# Antibody Fv mutants at the arginine and C-terminal tail of ThiS

The most distinctive residue of this site is an arginine on the target, set in a loop and facing a cluster of acidic and aromatic side chains from the antibody heavy chain. The target is ThiS, the small sulfur-carrier protein of bacterial thiamine biosynthesis. The binder is an antibody Fv, numbered here sequentially along each chain.

Target sequence: MKVRLRNPDRELEVSGDRRVHDVLVELGIDPDTVLVIRDRELLTREDRVGEQDLVEIRPVISGGAGRTT

Starting design: VH: EVQLVESGGGLVQPGGSLRLSCAASGYSISRYGMHWVRQAPGKGLEWIGGIIFPKGYTIFSPKFKGRFTISADTSKNTAYLQMNSLRAEDTAVYYCARFDFFVSYEYWGQGTLVTVSS VL: DIQMTQSPSSLSASVGDRVTITCRASSSIDDDYLHWYQQKPGKAPKLLIYSASSLQSGVPSRFSGSRSGTDFTLTISSLQPEDFATYYCQQDEDYPTFGQGTKVEIK

Co-folded model of the target and the binder:
């Protein structure tokens, strides 16, 4: 499966047929720091990805000066 | 068919509070972002903030100084905007819009009018 | 944050005219993060163009978007009576911000 990273932009190939969590661990990405997108939808760590999927990984934007949580 | 319906607008006194709801149908709100955008009469569009799933992170324009909070109830497929310490300049039509990292704001509600006046 | 400045603030044009609206970002942004909306009185905004130049489904082909340097442009190739509206650009590379709007009036 293809993985597109944002900020900086790059593409990787990894094995699919796994949970999102396992993909992030293999890539050395902290699951709490990113959003994962497939087919314009946000995925959870528990969602499974297939070998033919294109998955985008973006940094989570945490609140700045306007934080309320 | 994707639909967003805002509710909870109306007349409120200065210093008051109001909670707006955005009921979504045709998709699960946990799969996209939900943002709030307002428009004062005769003015432009102003982004307020949003909630992003699956973790429910909230982001806000620095302008709102923590007076507004955003939440959601995924079991009701509904997002909320809690507005506190309301002022006359908060008088506006309030829109919810689904946020999509591909196309940004493809779907909008009809808007709900909030009037802050004595 | 990234400020979006539209010009002109308003314009009047005749049916059939070519109309051009410009949006400038206060810092360089990627095309992926620039979008155009149409808003008619009493209605919610409607997405016209996403990612600077991609036409949203159901939008007439007389609408197009382009970029030259830091300036993004919305073009209506032949203005129609139904194109009377206010137009907004919006970026989402950082916290979303909108331009101040351009009101298009039909003579």
């Amino acid at each position: 499966m293809k993985v597109r990273l944002r900020n900086p932009d790059r593409e990787l190939e990894v094995s699919g047929d796994r949970r999102v969590h396992d993909v992030l661990v293999e890539l050395g990405i902290d699951p709490d720091t990113v959003l994962v997108i497939r087919d314009r939808e946000l995925l959870t760590r528990e969602d499974r990805v297939g070998e033919q999927d294109l998955v985008e990984i973006r940094p989570v934007i945490s609140g700045g000066a306007g934080r309320t949580t | 068919e994707v639909q967003l319906v805002e509710s909870g607008g109306g007349l409120v006194q200065p210093g008051g509070s109001l909670r707006l709801s955005c009921a979504a149908s045709g998709y699960s709100i946990s799969r996209y972002g939900m943002h709030w955008v307002r428009q004062a009469p005769g003015k432009g569009l102003e982004w307020i903030g949003g909630i992003i799933f699956p973790k429910g992170y909230t982001i806000f324009s620095p302008k709102f100084k923590g007076r507004f909070t955003i939440s959601a109830d995924t079991s009701k497929n509904t997002a909320y905007l809690q507005m506190n310490s309301l002022r006359a300049e908060d008088t506006a039509v309030y829109y919810c819009a689904r946020f999509d990292f591909f196309v940004s704001y493809e779907y909008w509600g009809q808007g709900t009018l909030v009037t802050v006046s004595s | 944050d990234i400020q979006m400045t539209q010009s002109p603030s308003s314009l009047s044009a005749s049916v059939g005219d070519r109309v051009t609206i410009t949006c400038r970002a206060s810092s360089s942004i990627d095309d992926d993060y620039l979008h155009w909306y149409q808003q008619k009185p009493g209605k919610a905004p409607k997405l016209l163009i996403y990612s600077a130049s991609s036409l949203q489904s159901g939008v007439p082909s007389r609408f197009s978007g382009s970029r030259s340097g830091t300036d993004f442009t919305l073009t209506i190739s032949s203005l129609q009576p139904e194109d009377f509206a206010t137009y907004y650009c919006q970026q989402d590379e950082d916290y979303p911000t909108f331009g101040q709007g351009t009101k298009v009036e039909i003579k």

The arginine is target Arg40. In the starting design, heavy-chain Asp100 and Glu106 form salt bridges with it, while heavy-chain Tyr32, Phe102 and Val103 pack nearby. Beside it, heavy-chain Arg31 reaches target Glu41, Leu42 and Asp47. Heavy-chain Phe101 covers a patch of target Leu35, Ile37 and Arg58, and the flexible tail from Gly63 to Thr68 lies within reach of both chains. Structures and outcomes alike are model-based predictions, and no experiment has tested any of them.

Each mutant below is compared with the running best, which at first is the starting design.

Mutant 1. The swap is light-chain Asp94 to Glu, in CDR-L3. The aspartate has no steady contact with the target. The calculation rates the mutant level with the running best, which stays as it is. Glutamate finds no steady contact either. The swap keeps the negative charge and adds only a little length, which probably explains the small effect.

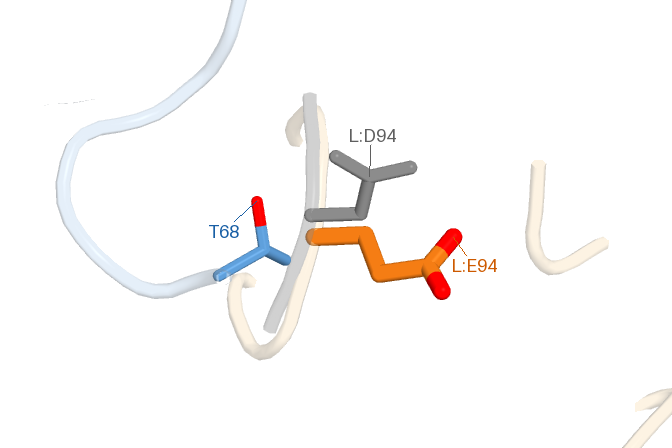
Light-chain Asp94 to Glu, with the old side chain in gray, the new one in orange and target Thr68 in blue. Each close-up shows one of several predicted models, with close polar atoms joined by dashes; some don't hold up in repeat predictions, and the text doesn't count them.

Mutant 2. Three heavy-chain swaps come together: Arg31 to Ile, Ile52 to Tyr and Lys55 to Asp. Arg31 packs on target Glu41, hydrogen-bonds to Leu42 and forms a salt bridge with Asp47; Ile52 packs on Leu35; Lys55 forms a salt bridge with Asp32. The mutant scores far below the running best, which is kept, and the model finds no reliable placement for it. Two positive charges that face target acids are gone, one of them reversed, and this likely hurts, though the three effects cannot be separated.

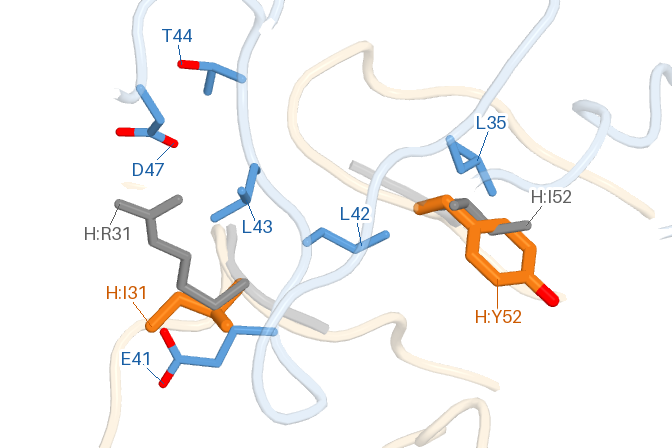
Heavy-chain Arg31 to Ile and Ile52 to Tyr, laid onto the earlier design's pose, near target Leu35, Glu41, Leu42, Leu43, Thr44 and Asp47.

Mutant 3. Heavy-chain Arg31 changes to His and heavy-chain Thr58 to Glu. Arg31 has the contacts just described, while Thr58 only brushes target Thr68. The pair is predicted to be severely damaging, so the running best stands. The predicted complex is too uncertain to read contacts from. Histidine is shorter than arginine and mostly uncharged at neutral pH, so it is probably a weak partner for Asp47, but Glu58 may share the blame.

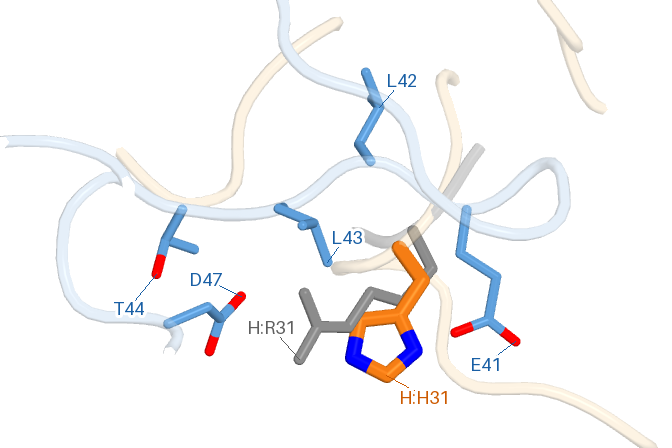
Heavy-chain Arg31 to His, near target Glu41, Leu42, Leu43, Thr44 and Asp47.

Mutant 4. The heavy-chain swaps are Arg31 to Ile, Phe53 to Leu and Glu106 to Ala. Phe53 lies lightly against target Leu35 and Leu42, and Glu106 forms a salt bridge with Arg40. By the score this mutant is greatly inferior and is not carried forward; again no trustworthy pose emerges. Isoleucine and alanine cannot replace the two lost charges, a plausible cause that the combination leaves unproven.

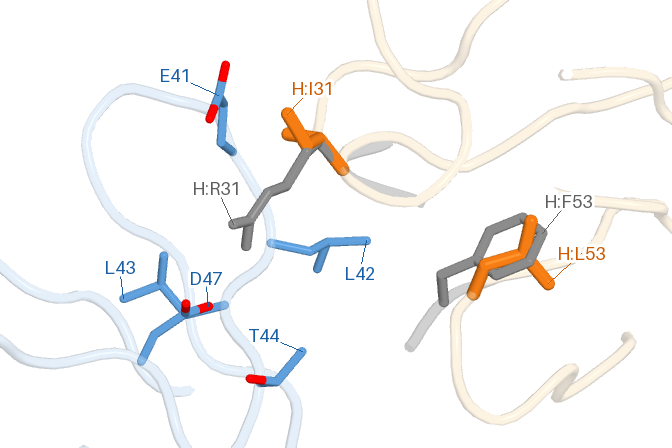
Heavy-chain Arg31 to Ile and Phe53 to Leu, laid onto the earlier design's pose, near target Glu41, Leu42, Leu43, Thr44 and Asp47.

Mutant 5. Heavy-chain Lys55, in CDR-H2, becomes Arg. The lysine forms a salt bridge with target Asp32 but also sits near the like charge of Arg45. The swap is predicted to be tolerated, with a score about equal to the running best, which does not change. The pose shifts, yet Arg55 keeps the salt bridge, adds packing on Asp32 and remains close to Arg45. One positive charge has replaced another, so a near-neutral result makes sense.

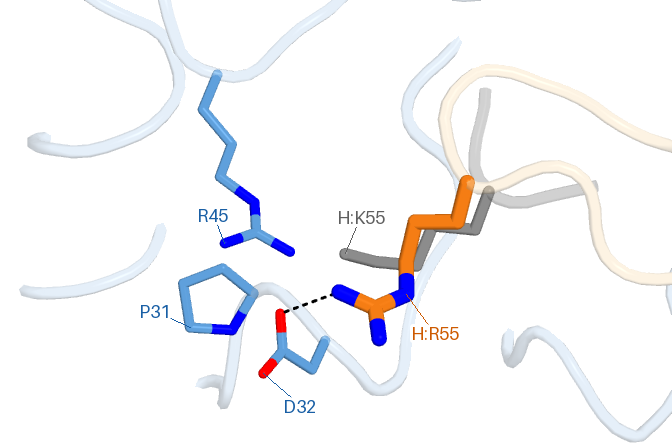
Heavy-chain Lys55 to Arg, near target Pro31, Asp32 and Arg45.

Mutant 6. Three heavy-chain residues change: Arg31 to Ser, Lys55 to Asn and Tyr57 to Phe. Tyr57 packs on target Val60, and its side chain hydrogen-bonds to the backbone of Asp32. The calculation strongly disfavors the set, and the running best remains. No dependable placement is predicted. Serine and asparagine carry no charge and phenylalanine lacks the tyrosine hydroxyl, so several polar contacts may fail at once.

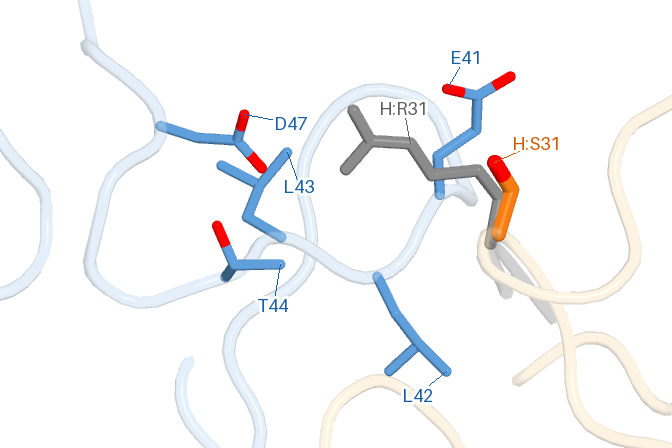
Heavy-chain Arg31 to Ser, laid onto the earlier design's pose, near target Glu41, Leu42, Leu43, Thr44 and Asp47.

Mutant 7. Heavy-chain Gly33, in CDR-H1, becomes Leu, and light-chain Tyr33, in CDR-L1, becomes Glu. The glycine grazes target Leu42; the tyrosine hydrogen-bonds to Arg58. This mutant scores clearly above the running best and replaces it. Leu33 now packs on Leu42, while Glu33 makes only slight contact with Arg6. Added apolar surface against Leu42 may help, but the share of each swap is unknown.

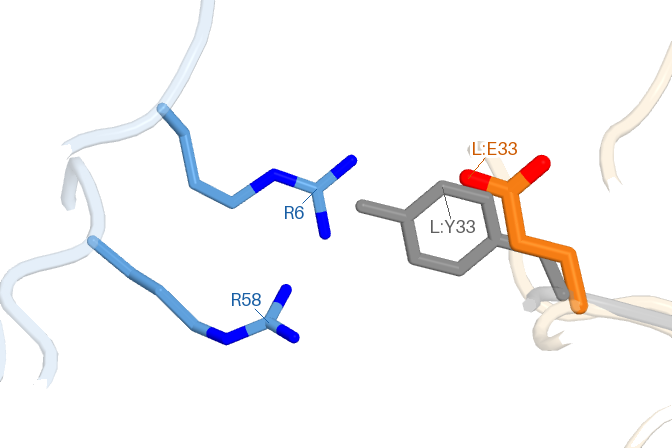
Light-chain Tyr33 to Glu, near target Arg6 and Arg58.

Mutant 8. Heavy-chain Ser30 changes to Val, alone. Serine sits at the edge of CDR-H1, in marginal contact with target Leu42. The swap is predicted to be advantageous by a plain margin, and it joins the running best. Val30 touches Leu42 as lightly as serine did, so the contacts do not explain the gain.

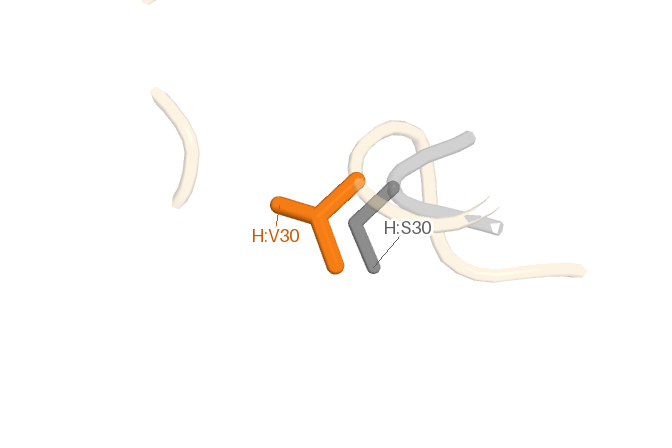
Heavy-chain Ser30 to Val, with no target residue close enough to be drawn.

Mutant 9. Heavy-chain Leu33 becomes Trp, heavy-chain His35 becomes Met and light-chain Asp94 becomes Glu. Leu33 packs on target Leu42, His35 has no steady contact, and Asp94 now packs on Gly66 and Arg67. The trio is favored by the calculation, plainly so, and becomes the running best. The pose shifts. Trp33 packs on Leu35, Ala65 and Gly66, Met35 grazes Ala65, and the backbone of Glu94 pairs with that of Ala65 and Gly66. Heavy-chain Trp47 and Ile52 move onto Ala65, while the Lys55 salt bridge with Asp32 is lost. The large tryptophan ring probably helps to hold the tail, though no swap is isolated.

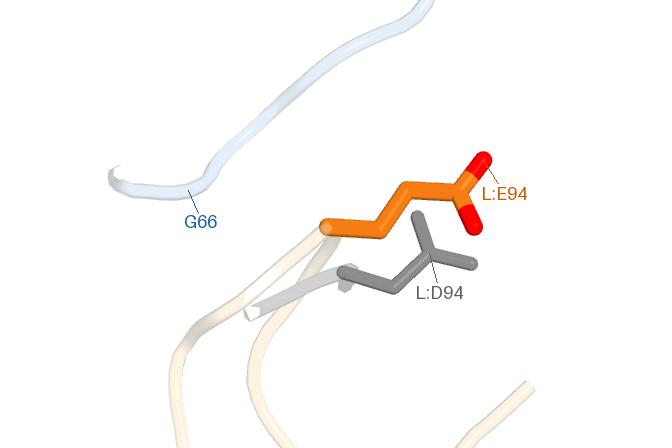
Light-chain Asp94 to Glu, with the old binder laid onto the new pose, near target Gly66.

Mutant 10. Heavy-chain Lys55 changes to Met, heavy-chain Val103 to Trp and light-chain Glu93 to Asn. Lys55 now barely meets target Asp32, Val103 packs on Arg40, and Glu93 packs on Thr68 and pairs through its backbone with Arg67 and Thr68. The score falls far below that of the running best, which is retained. With no confident model of the complex, the cause stays open; a bulky tryptophan may simply crowd the space beside Arg40.

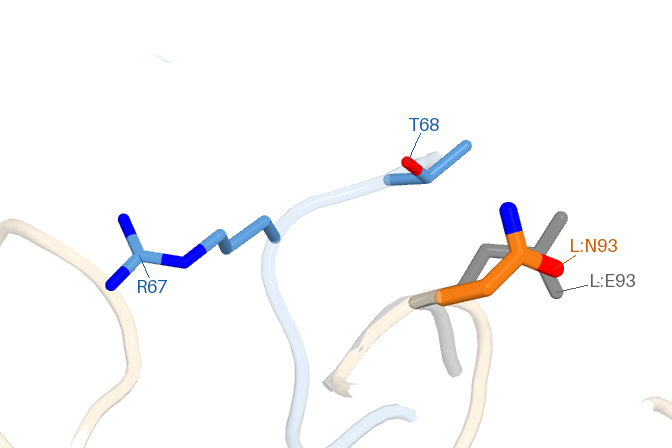
Light-chain Glu93 to Asn, laid onto the earlier design's pose, near target Arg67 and Thr68.

Mutant 11. Light-chain Glu33 returns to Tyr, with nothing else altered. In the current pose the glutamate packs on target Arg67 and hydrogen-bonds to Thr68. This single swap is predicted to be highly damaging, and the running best is unchanged. Tyr33 still packs on Arg67 but loses the bond to Thr68. Heavy-chain Trp47 and Ile52 leave Ala65, even as Lys55 regains its salt bridge with Asp32. Tyrosine brings no negative charge to Arg67, which likely matters.

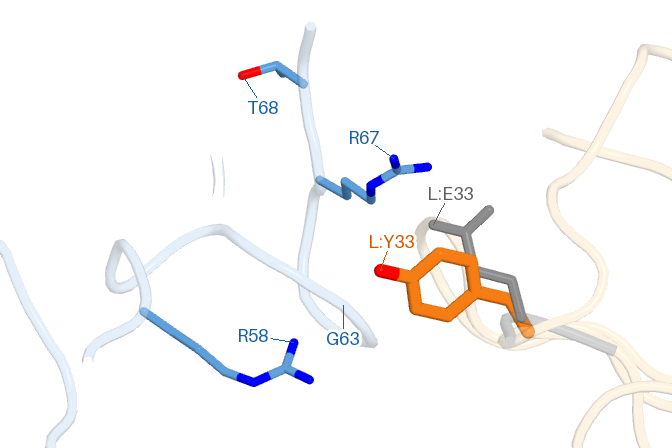
Light-chain Glu33 to Tyr, near target Arg58, Gly63, Arg67 and Thr68.

Mutant 12. Heavy-chain Phe102 becomes Gly, light-chain Asp92 becomes Ser and light-chain Pro96 becomes Leu. Phe102 packs on target Arg40; Asp92 forms a salt bridge and a backbone pairing with Arg67; Pro96 grazes Ala65. By the score the mutant is inferior by a wide margin and is set aside. Leu96 gains packing on Ala65, but Ser92 and Gly102 touch the target only lightly. Losing the charge opposite Arg67 and the ring beside Arg40 probably outweighs that gain.

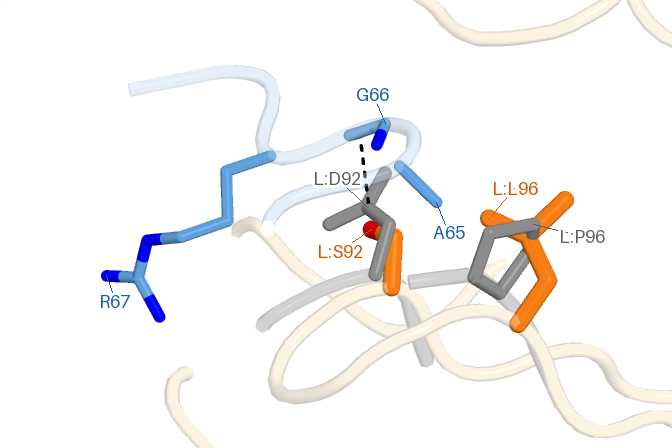
Light-chain Asp92 to Ser and Pro96 to Leu, near target Ala65, Gly66 and Arg67.

Mutant 13. Heavy-chain Phe101 changes to Met and light-chain Asp32 to Ile. Phe101 packs on target Leu35, Ile37, Arg58 and Arg67, and the backbone of each residue hydrogen-bonds to Arg67. The calculation disfavors the pair heavily, leaving the running best in place. Both backbone bonds survive. Met101 still covers Leu35 and Ile37 and adds Leu42, but it leaves both arginines. An aromatic ring packs well against arginine, and its loss may be the cost, although Ile32 also removes an acid near Arg67.

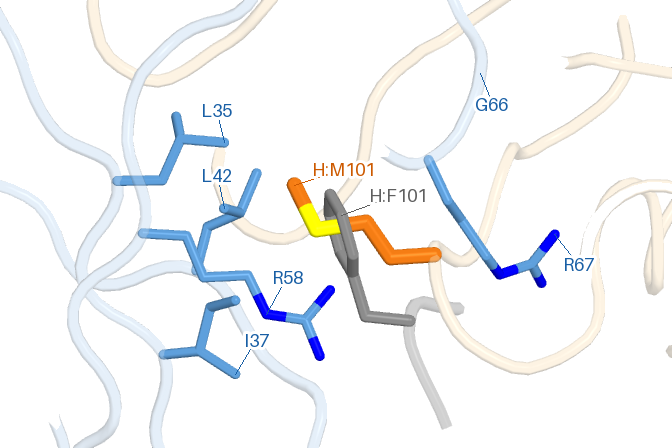
Heavy-chain Phe101 to Met, near target Leu35, Ile37, Leu42, Arg58, Gly66 and Arg67.

Mutant 14. The heavy-chain swaps are Lys55 to Gln and Phe99 to Tyr. Lys55 is in faint contact with target Asp32, and Phe99 packs on Arg67. Far lower than the running best in score, the mutant is dropped. Gln55 lies loosely among Pro31, Val34, Leu35 and Val60, Tyr99 only skims Ala65, and heavy-chain Trp33, Trp47 and Ile52 lose packing on the tail. That broad loss fits the result, but which swap starts it is unclear.

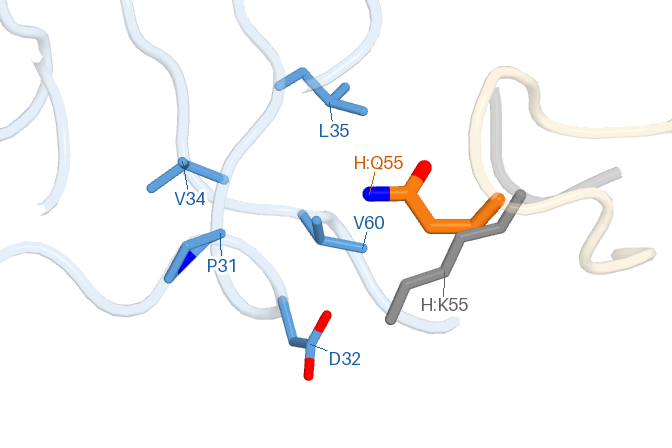
Heavy-chain Lys55 to Gln, near target Pro31, Asp32, Val34, Leu35 and Val60.

Mutant 15. Heavy-chain Tyr32 becomes Gln, heavy-chain Asp100 becomes Gln and light-chain Glu94 becomes Met. Tyr32 packs on target Arg40 and Glu41, Asp100 forms a salt bridge with Arg40, and Glu94 pairs by backbone with Ala65 and Gly66. A strongly damaging effect is predicted, and the running best holds. The interface cannot be placed with confidence. Neutral glutamine cannot replace the charge of Asp100, a likely part of the problem.

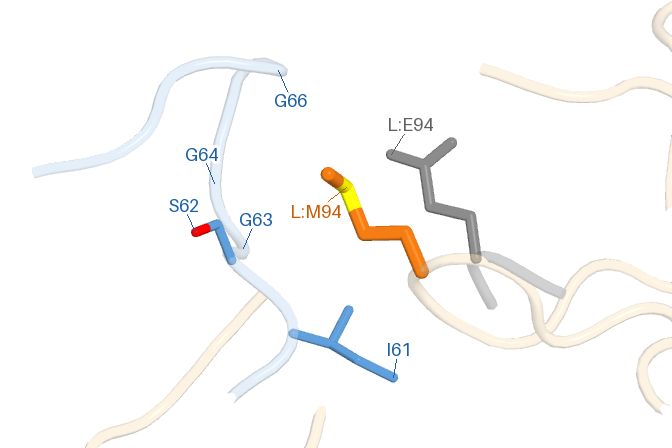
Light-chain Glu94 to Met, near target Ile61, Ser62, Gly63, Gly64 and Gly66.

Mutant 16. Heavy-chain Trp33 changes to Gly and heavy-chain Lys55 to Asn. Trp33 packs on target Leu35, Ala65 and Gly66; Lys55 hardly meets Asp32. The mutant scores far below the running best and is not kept. The pose shifts, Gly33 merely grazes Leu42, and Trp47 and Ile52 come off Ala65. Glycine has no side chain to cover the tail, the simplest explanation, with Asn55 a possible contributor.

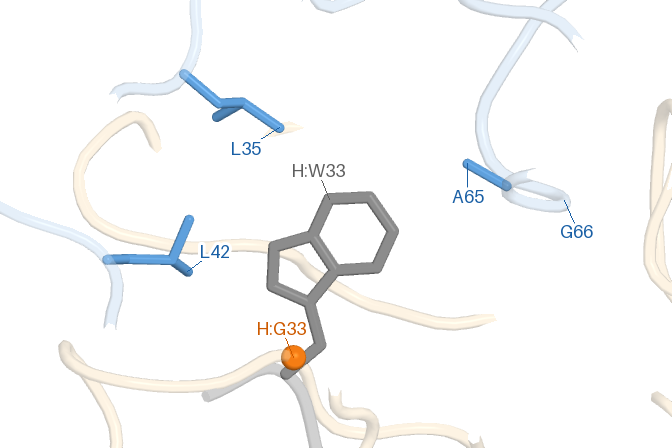
Heavy-chain Trp33 to Gly, near target Leu35, Leu42, Ala65 and Gly66.

Mutant 17. Heavy-chain Val30 becomes Phe and Trp33 becomes Tyr. Val30 has its slight contact with target Leu42, and Trp33 its packing on Leu35, Ala65 and Gly66. The pair is much inferior by the score, so the running best persists. After a shift in pose, Phe30 packs on Thr44, but Tyr33 reaches only Leu35. Tyrosine is smaller and more polar than tryptophan, and probably covers the tail less well.

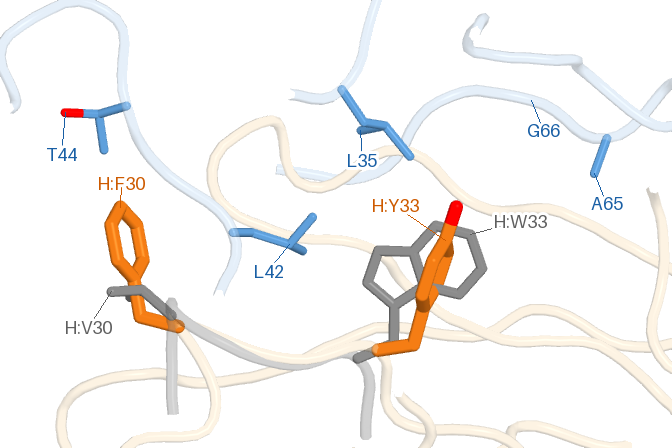
Heavy-chain Trp33 to Tyr and Val30 to Phe, near target Leu35, Leu42, Thr44, Ala65 and Gly66.

Mutant 18. Heavy-chain Arg31 changes to Phe and, again, Trp33 to Tyr. Arg31 still holds target Glu41, Leu42 and Asp47, beside Trp33 on the tail. The calculation puts this mutant far below the running best, which is not replaced. No firm pose results. Phenylalanine offers no charge to Asp47, which probably adds to the cost of the smaller ring at position 33.

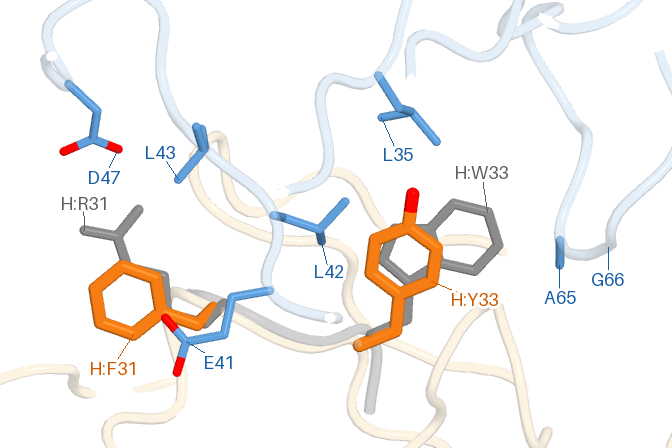
Heavy-chain Arg31 to Phe and Trp33 to Tyr, laid onto the earlier design's pose, near target Leu35, Glu41, Leu42, Leu43, Asp47, Ala65 and Gly66.

The overall best is therefore mutant 9, which carries heavy-chain Val30, Trp33 and Met35 and light-chain Glu33 and Glu94. It scores far above the starting design, with moderate confidence in its predicted interface.

Final design: VH: EVQLVESGGGLVQPGGSLRLSCAASGYSIVRYWMMWVRQAPGKGLEWIGGIIFPKGYTIFSPKFKGRFTISADTSKNTAYLQMNSLRAEDTAVYYCARFDFFVSYEYWGQGTLVTVSS VL: DIQMTQSPSSLSASVGDRVTITCRASSSIDDDELHWYQQKPGKAPKLLIYSASSLQSGVPSRFSGSRSGTDFTLTISSLQPEDFATYYCQQDEEYPTFGQGTKVEIK

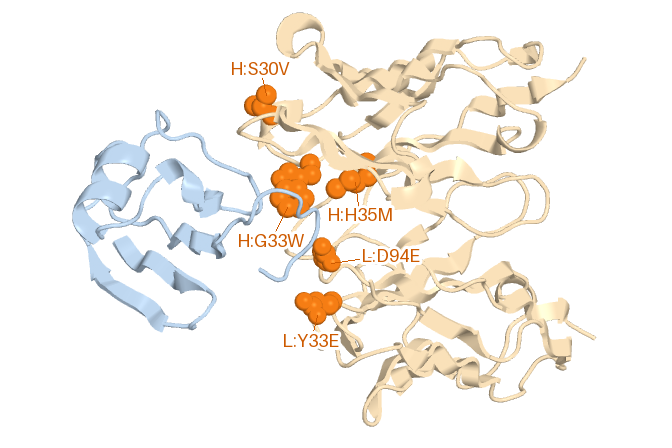
The whole final complex, with the target in pale blue, the binder in pale orange and the side chains that differ from the start as orange spheres.

**What ThiS wants from a binder**

The predictions favor matching charge around a core of rings. Target Arg40 calls for acids, supplied by heavy-chain Asp100 and Glu106, with aromatic packing from Tyr32 and Phe102. Heavy-chain position 31 appears to need arginine, facing Glu41 and Asp47: Ile, His, Ser and Phe all score far worse there, though always alongside other swaps.

The tail favors a large aromatic at heavy-chain position 33, where Trp does better than Gly or Tyr in the mixed mutants, and an intact Phe101 beneath it. Arg67 favors light-chain acids. Glu33 has the clearest support, since its return to Tyr alone is costly; Asp92 is backed only by a combined mutant. Valine at heavy-chain position 30 helps on its own, for reasons the contacts do not show.

At heavy-chain position 55, lysine and arginine score alike in the starting design, while neutral or acidic replacements appear only in failed combinations. The things to avoid are removing charges that face Arg40, Asp47 or Arg67, and shrinking the ring that covers the tail.